Nanobody variants against the HTH-type transcriptional repressor SmtB

Target, SmtB from Pseudomonadota: MDTERTIVALAALAQPTRLETFRLLVEREPQGVPAGELARLMDVPQNTMSSHLSVLARAGLITGERQSRSIIYRAHLDTIREVALFLLKDCCGGRPDLCAPLVDDLVPCCTPQTTAGRSGPAAQSTEESAKEDA

Starting nanobody, numbered sequentially rather than by an antibody scheme: ELQLVESGGGLVQAGGSLTVSCAASGFDFFVATLGWSRQAPGKERELVAAIRLDGNTYYADTVKGRFTISRDNAKNTLYLQMNSLKPEDTAMYYCAKRDRINDEPKWYWGQGTQVTVSG

Here is the predicted structure of the unmutated complex.
């Protein structure tokens, strides 16, 4: 991981849809999410989602795997780990005490959860065609 | 299980204010496009307000400047603050979630909460 690759990864996350897509994919590990489902959940046109996914994939933040007629996307956690290590390498001018609290704050949130991912239970709402807006 | 549960409806005098809430579960709230619709007796359902994950909002002309939509992602709760209420705002108010299925937007609603404006 070098400066240029770090900038590319950070730039890929510097957009609301791409940021939240990455976070959703982290939450859905290890199953991943089909490209069509991402477009559905994020309420964006499929062409727009494809463009976002391409930016994230070129940055090494996600990987796509074809399964039948779908592409299943997953977070590539090694890339975000390498970005974090690059940012914190030689921590704070050789002062590990300045960065230790940050590392300690991350450890609890990075432990695996007993209920991983999101599931889609039965809906209780009514469906209707909506006006285009927002 | 997808759930949209509205609360906070009631009777209020014209010119008054009311906040309705929607507790949401069973989907990734933080990425969803959310909104409020209303239906008065004998009228068609009307989209009143919507909010996207980036904070972009929509308001129907009939409520613009009086109503404010907001979301709290930590609580998975959607709000509609209604000010300067008029008798014509009397309706059942539904929390709504939008999906895009085959590039076609679809709204899903809760059971609704009644708002009645008198005077």

All structures and effects on binding here are a prediction model's educated guesses, not measurements.

1. Incorporating D to W at position 99 was predicted to reduce affinity. In the starting design, which served as the baseline, this CDR3 aspartate lay against target R40 and formed a salt bridge with it. The variant could not be placed reliably, but a bulky, neutral ring presumably made a poor substitute for the negative charge.

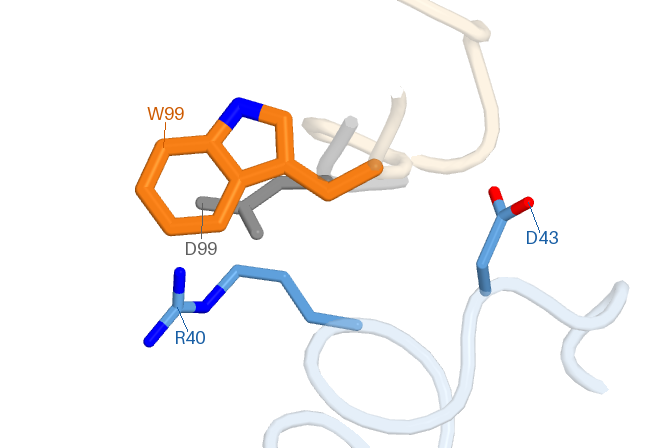
D to W at position 99, with the old side chain in gray, the new one in orange, and target R40 and D43 in blue. Dashes in these pictures mark polar contacts in a single prediction; the text goes by what most predictions agree on, which may be fewer bonds.

2. The replacement T to K at position 33 was worth a look, because it severely impaired predicted binding. This CDR1 threonine had touched target D43 and hydrogen-bonded to it. Lysine could in principle pair with that acid, yet no dependable pose emerged, perhaps because it was too long for the site.

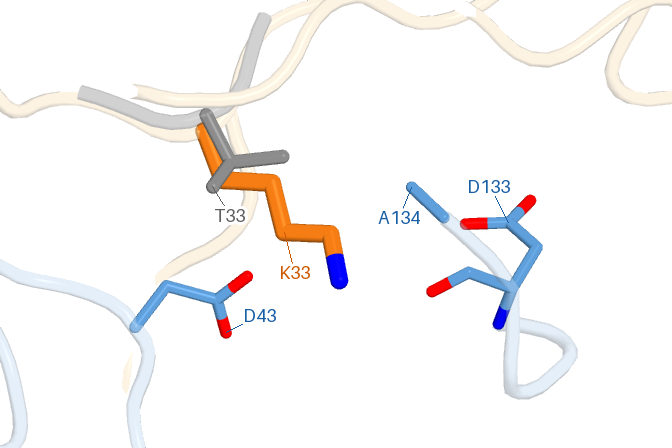
T to K at position 33, overlaid on the baseline pose, with target D43, D133 and A134.

3. When D to P was made at position 28, predicted binding went down. This CDR1 aspartate had rested on target L24 and formed salt bridges with target R28 and R118. Proline removes the charge and restricts the backbone, and with the variant's placement uncertain, either could have been responsible.

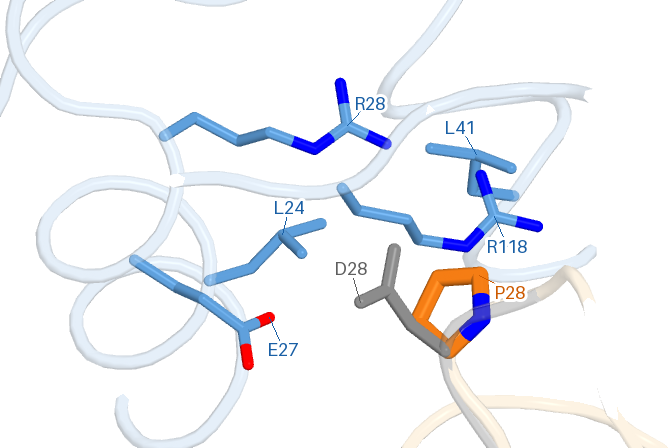
D to P at position 28, overlaid on the baseline pose, with target L24, R28 and R118.

4. Incorporating D to E at position 28 was predicted to boost affinity. The longer acid kept the contact with target L24 and the salt bridge to R28, stayed near the like-charged E27, and let go of R118. As the pose shifted, binder F30 reached target R23 and binder V31 reached target E20, while binder L53 left target M42. The benefit may have come from this resettling. E28 was carried forward in the new baseline.

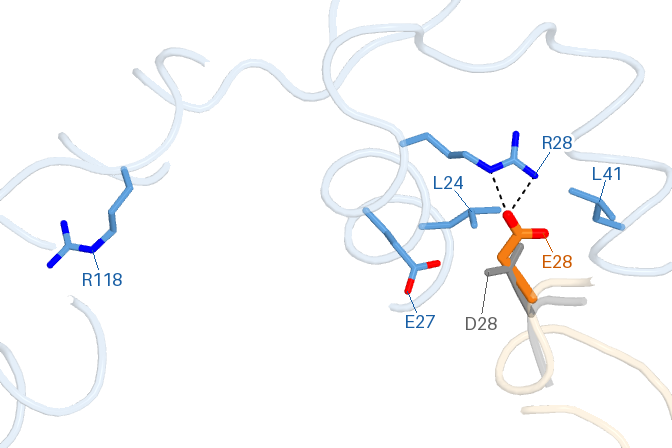
D to E at position 28, with target L24, E27, R28 and R118.

5. The replacement R to N at position 100 merited a look, because it greatly impaired modelled binding. This CDR3 arginine had lain along target D43, V44 and P45, with a salt bridge to D43 and a main-chain hydrogen bond to the backbone of target R40. Short, neutral asparagine probably could not supply the same reach or attraction, and the variant had no trustworthy pose.

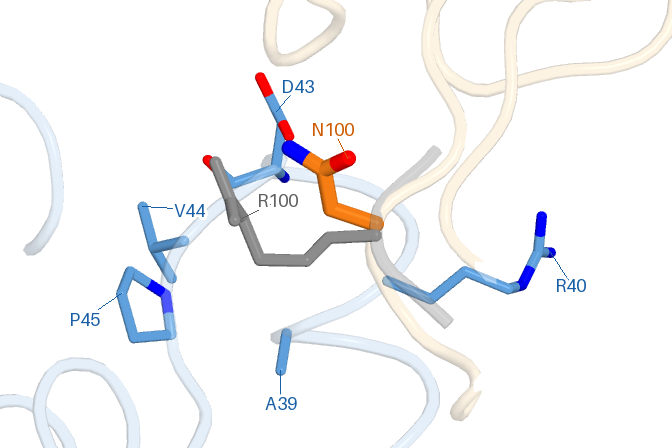
R to N at position 100, overlaid on the baseline pose, with target R40, D43, V44 and P45.

6. When D to E was made at position 99, predicted binding essentially stayed put. The pose moved, but glutamate preserved both the packing and the salt bridge with target R40, suggesting that either acid could serve. The baseline kept D99.

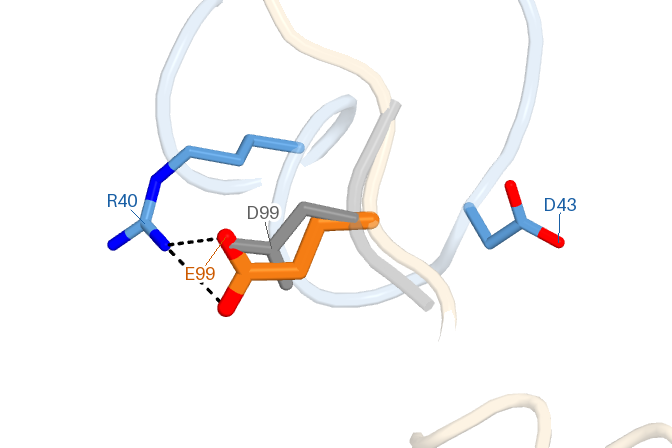
D to E at position 99, with target R40 and D43.

7. Incorporating D to N at position 99 reduced the computed affinity. Asparagine still touched target R40 but formed no salt bridge. In the altered pose, binder R100 lost its backbone bond to R40 and binder V31 left target E20, although binder K97 was no longer near the like charge of R40. Since asparagine is close to aspartate in size, this round pointed to charge as the useful property.

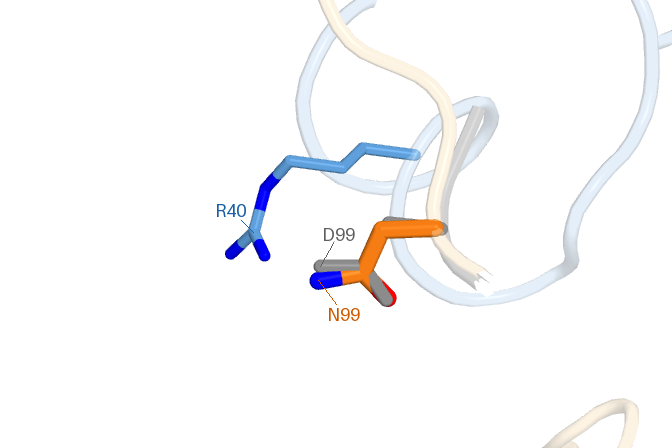
D to N at position 99, with target R40 and the old binder overlaid on the new pose.

8. The replacement D to P at position 103 deserved attention, because it sharply weakened predicted binding. This CDR3 aspartate had contacted target Q46 and hydrogen-bonded to its backbone. Proline lacks a polar side chain and may also have bent the loop, though there was no reliable structure to confirm this.

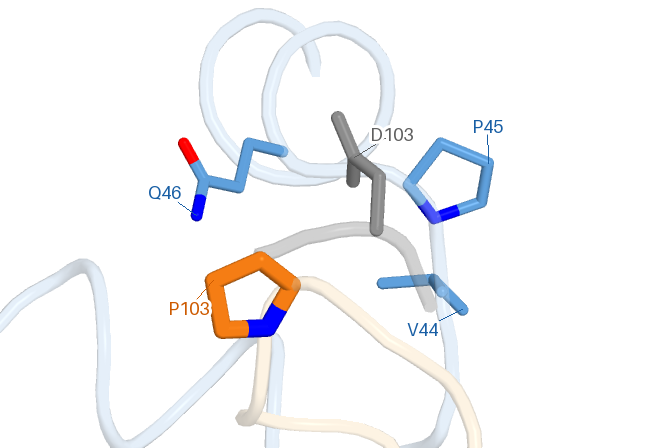
D to P at position 103, overlaid on the baseline pose, with target V44, P45 and Q46.

9. When L to F was made at position 53, predicted binding went up substantially. In the baseline, this CDR2 leucine touched only target P16, whereas phenylalanine spread across P16, T17, E20 and M42. The broad ring probably covered this partly nonpolar helical surface more fully, even though the shifted pose separated binder V31 from target E20. F53 joined E28 in the baseline.

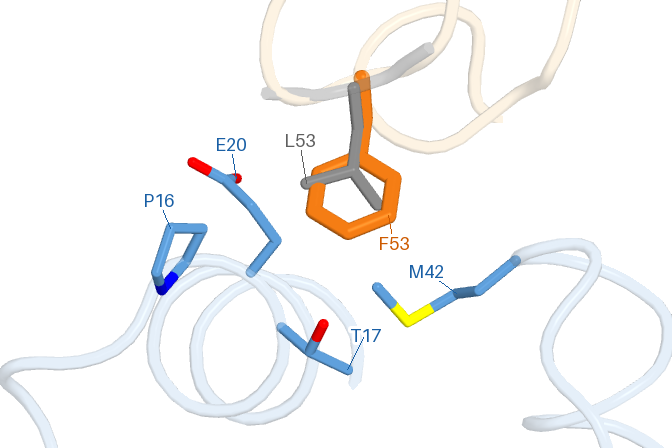
L to F at position 53, with target P16, T17, E20 and M42.

10. Incorporating T to R at position 33 was predicted to reduce affinity. Arginine traded threonine's hydrogen bond to target D43 for a salt bridge and bonded to the backbone of target A134. The pose moved, bringing binder Y58 onto A134 and binder W109 onto target T126. However, binder R52 lost its salt bridge and hydrogen bond to D43, a cost that apparently outweighed the additions.

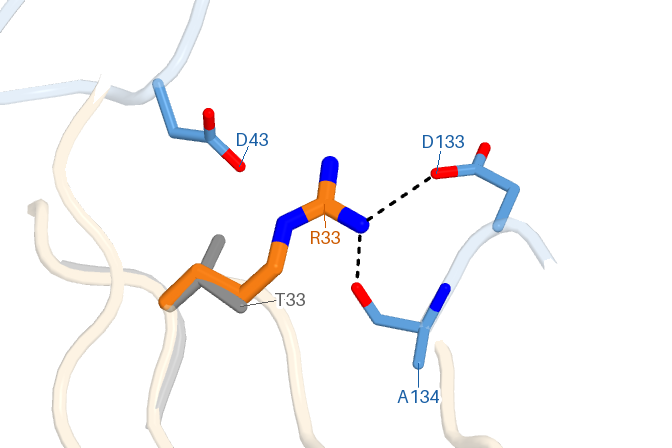
T to R at position 33, with target D43, D133 and A134 and the old binder overlaid on the new pose.

11. The replacement R to F at position 100 was worth examining, because it badly impaired computed binding. The variant found no convincing placement. Phenylalanine offered bulk but, like asparagine, could not reproduce arginine's salt bridge to target D43, which suggested that size alone was insufficient.

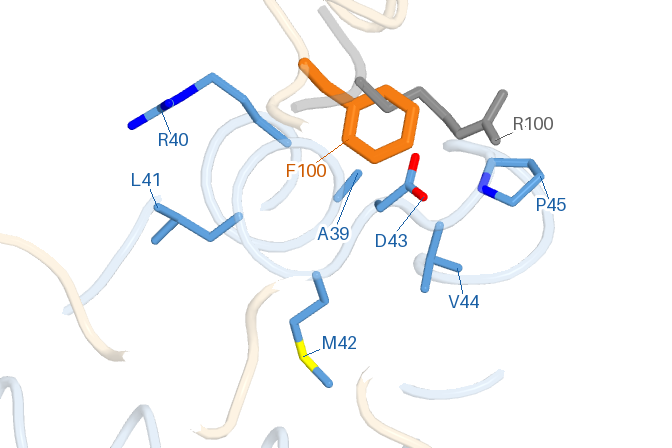
R to F at position 100, overlaid on the baseline pose, with target R40, D43, V44 and P45.

12. When T to Y was made at position 33, predicted binding fell steeply. Tyrosine still lay against target D43 but made no hydrogen bond to it, and in the shifted pose binder R52 again lost its bonds to D43. Lysine, arginine and tyrosine are all larger than threonine, so crowding was a plausible common cause.

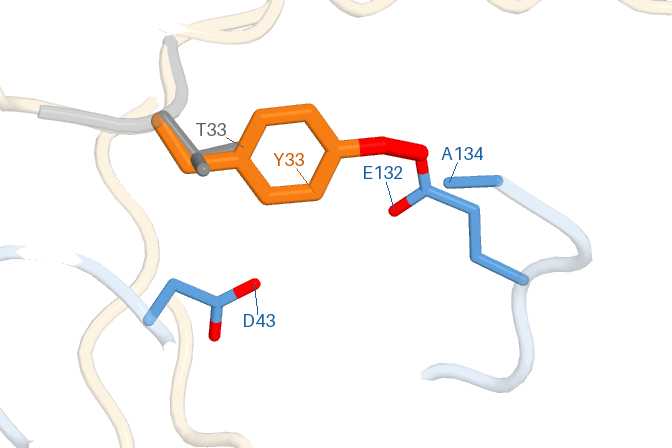
T to Y at position 33, with target D43, E132 and A134 and the old binder overlaid on the new pose.

13. Incorporating F to L at position 30 greatly reduced modelled affinity. The CDR1 ring had covered target E20, R23 and L24, while leucine only grazed E20. The pose changed, with binder V31 meeting target L41 and binder R100 losing its backbone bond to target R40. As at position 53, leucine seemed too small to span the helical surface.

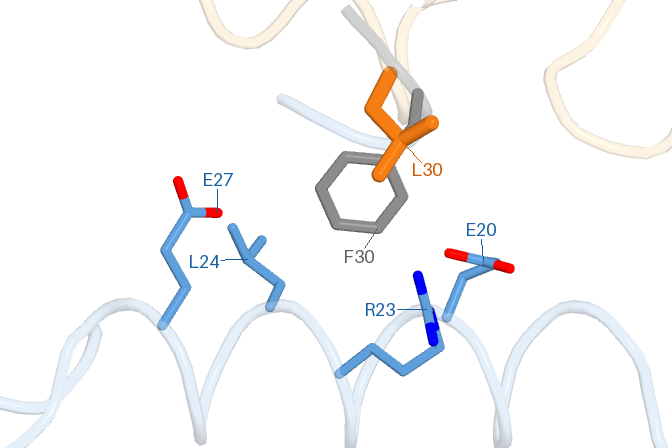
F to L at position 30, with target E20, R23 and L24.

14. The replacement D to E at position 99, now alongside F53, was worth another look, because it left predicted binding about the same. Glutamate again held the packing and salt bridge with target R40 through a change of pose, so charge appeared to matter more than length. D99 stayed in the baseline.

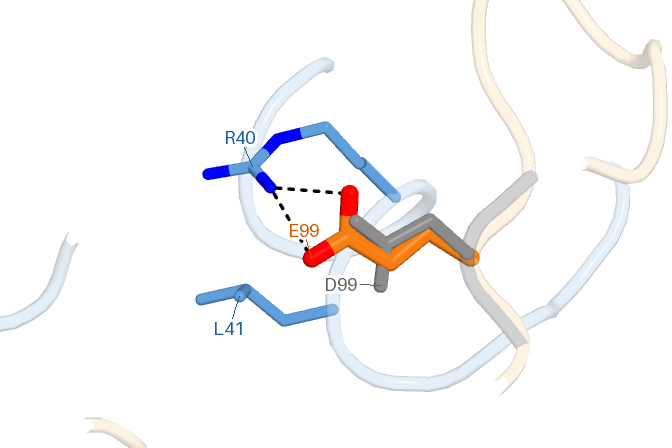
D to E at position 99, with target R40 and L41 and the old binder overlaid on the new pose.

15. When R to S was made at position 98, computed binding went down. This CDR3 arginine had pressed against target D43 in a salt bridge, whereas serine scarcely reached it. Binder V31 regained target E20 as the pose adjusted, but that apparently did not make up for the lost charge pair.

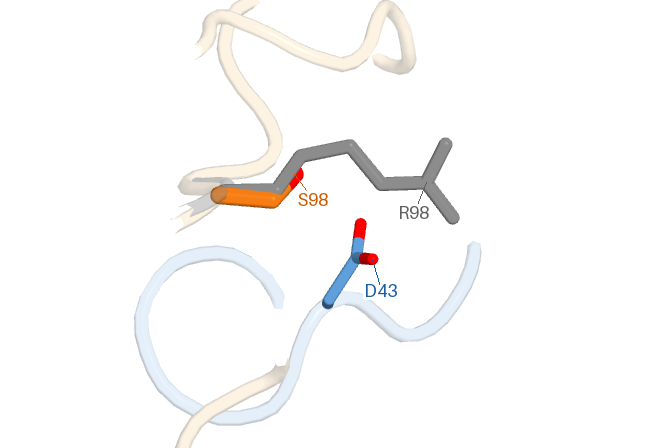
R to S at position 98, with target D43.

16. Incorporating V to Y at position 31 was predicted to lower affinity. Both side chains at this CDR1 site contacted target L24 and M42. In the new pose, however, binder E28 left target L24 and binder F30 left target R23. The larger ring may have displaced these neighbours at a net cost, even though E28 escaped the like charge of target E27 and binder R100 gained a hydrogen bond to the backbone of target V44.

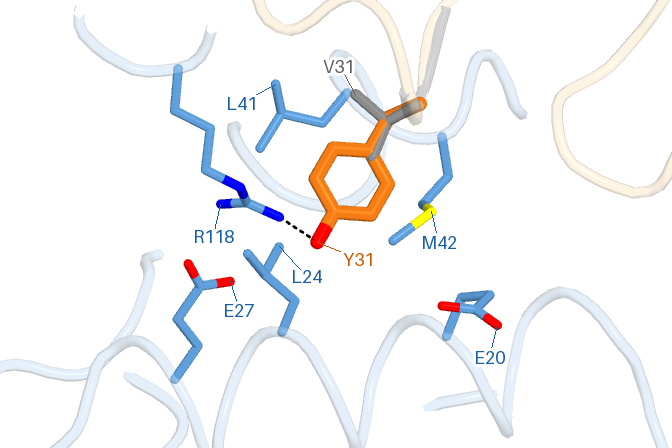
V to Y at position 31, with target L24, E27 and M42 and the old binder overlaid on the new pose.

17. The replacement L to V at position 34 merited a look, because it hardly moved predicted binding. Neither side chain at this CDR1 position made lasting contact with the target, which probably explained the indifference. The baseline kept L34.

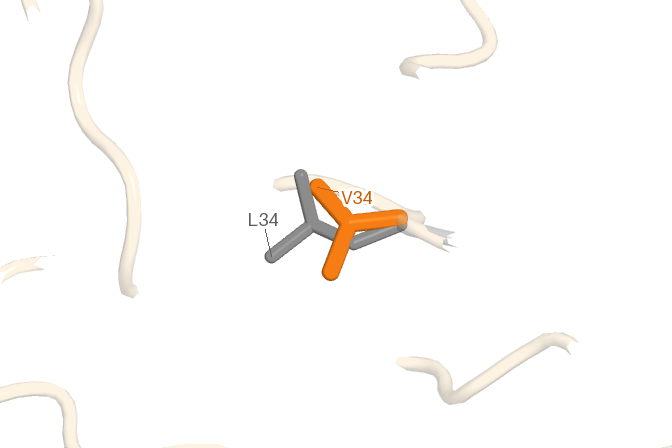
L to V at position 34, with the old binder overlaid on the new pose and no target residue near enough to draw.

18. When N to Y was made at position 102, predicted binding went down. The pose shifted, but both side chains at this CDR3 site merely brushed target Q46, so the contacts did not explain the result.

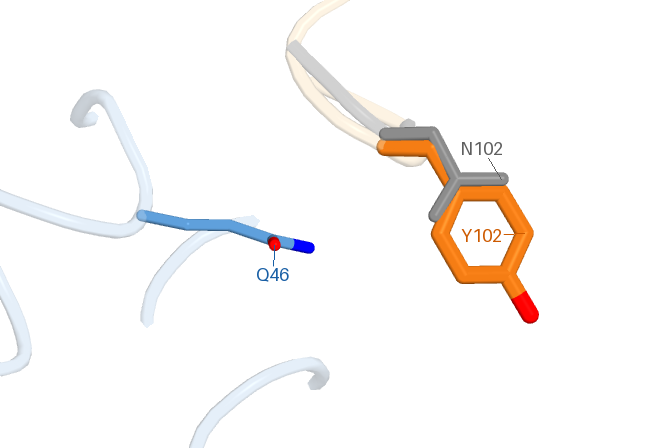
N to Y at position 102, with target Q46 and the old binder overlaid on the new pose.

The best design overall combined D to E at position 28 with L to F at position 53. It was predicted to bind far better than the start, with moderate confidence in the modelled interface.

Final nanobody: ELQLVESGGGLVQAGGSLTVSCAASGFEFFVATLGWSRQAPGKERELVAAIRFDGNTYYADTVKGRFTISRDNAKNTLYLQMNSLKPEDTAMYYCAKRDRINDEPKWYWGQGTQVTVSG

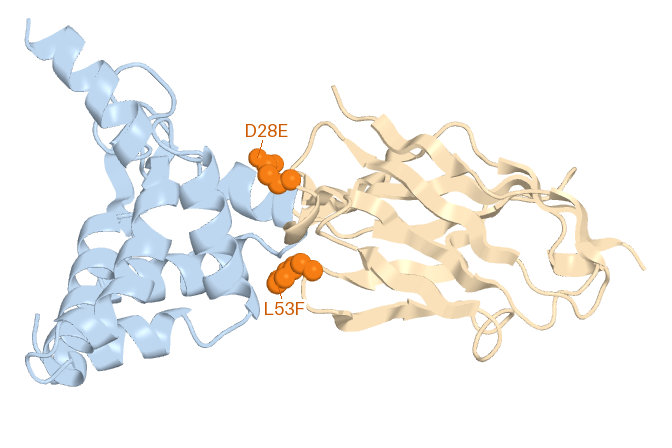
The whole final complex, with the target in pale blue, the binder in pale orange, and binder E28 and F53 side chains as orange spheres.

On the target's helices, the predictions favored aromatic rings over leucine, with binder F30 against target E20, R23 and L24, and binder F53 against target P16, T17, E20 and M42. A compact valine suited binder position 31. Around the target's loop residue D43, they favored arginines at binder positions 98 and 100 and a small, hydrogen-bonding threonine at 33, which seemed to leave room for binder R52. Acids were preferred elsewhere on the binder: glutamate at 28 facing target R28, either acid at 99 facing target R40, and aspartate at 103 by the backbone of target Q46. The predictions argued against removing the charge at 98, 99 or 100, placing proline at 28 or 103, and adding bulk at 31, 33 or 102.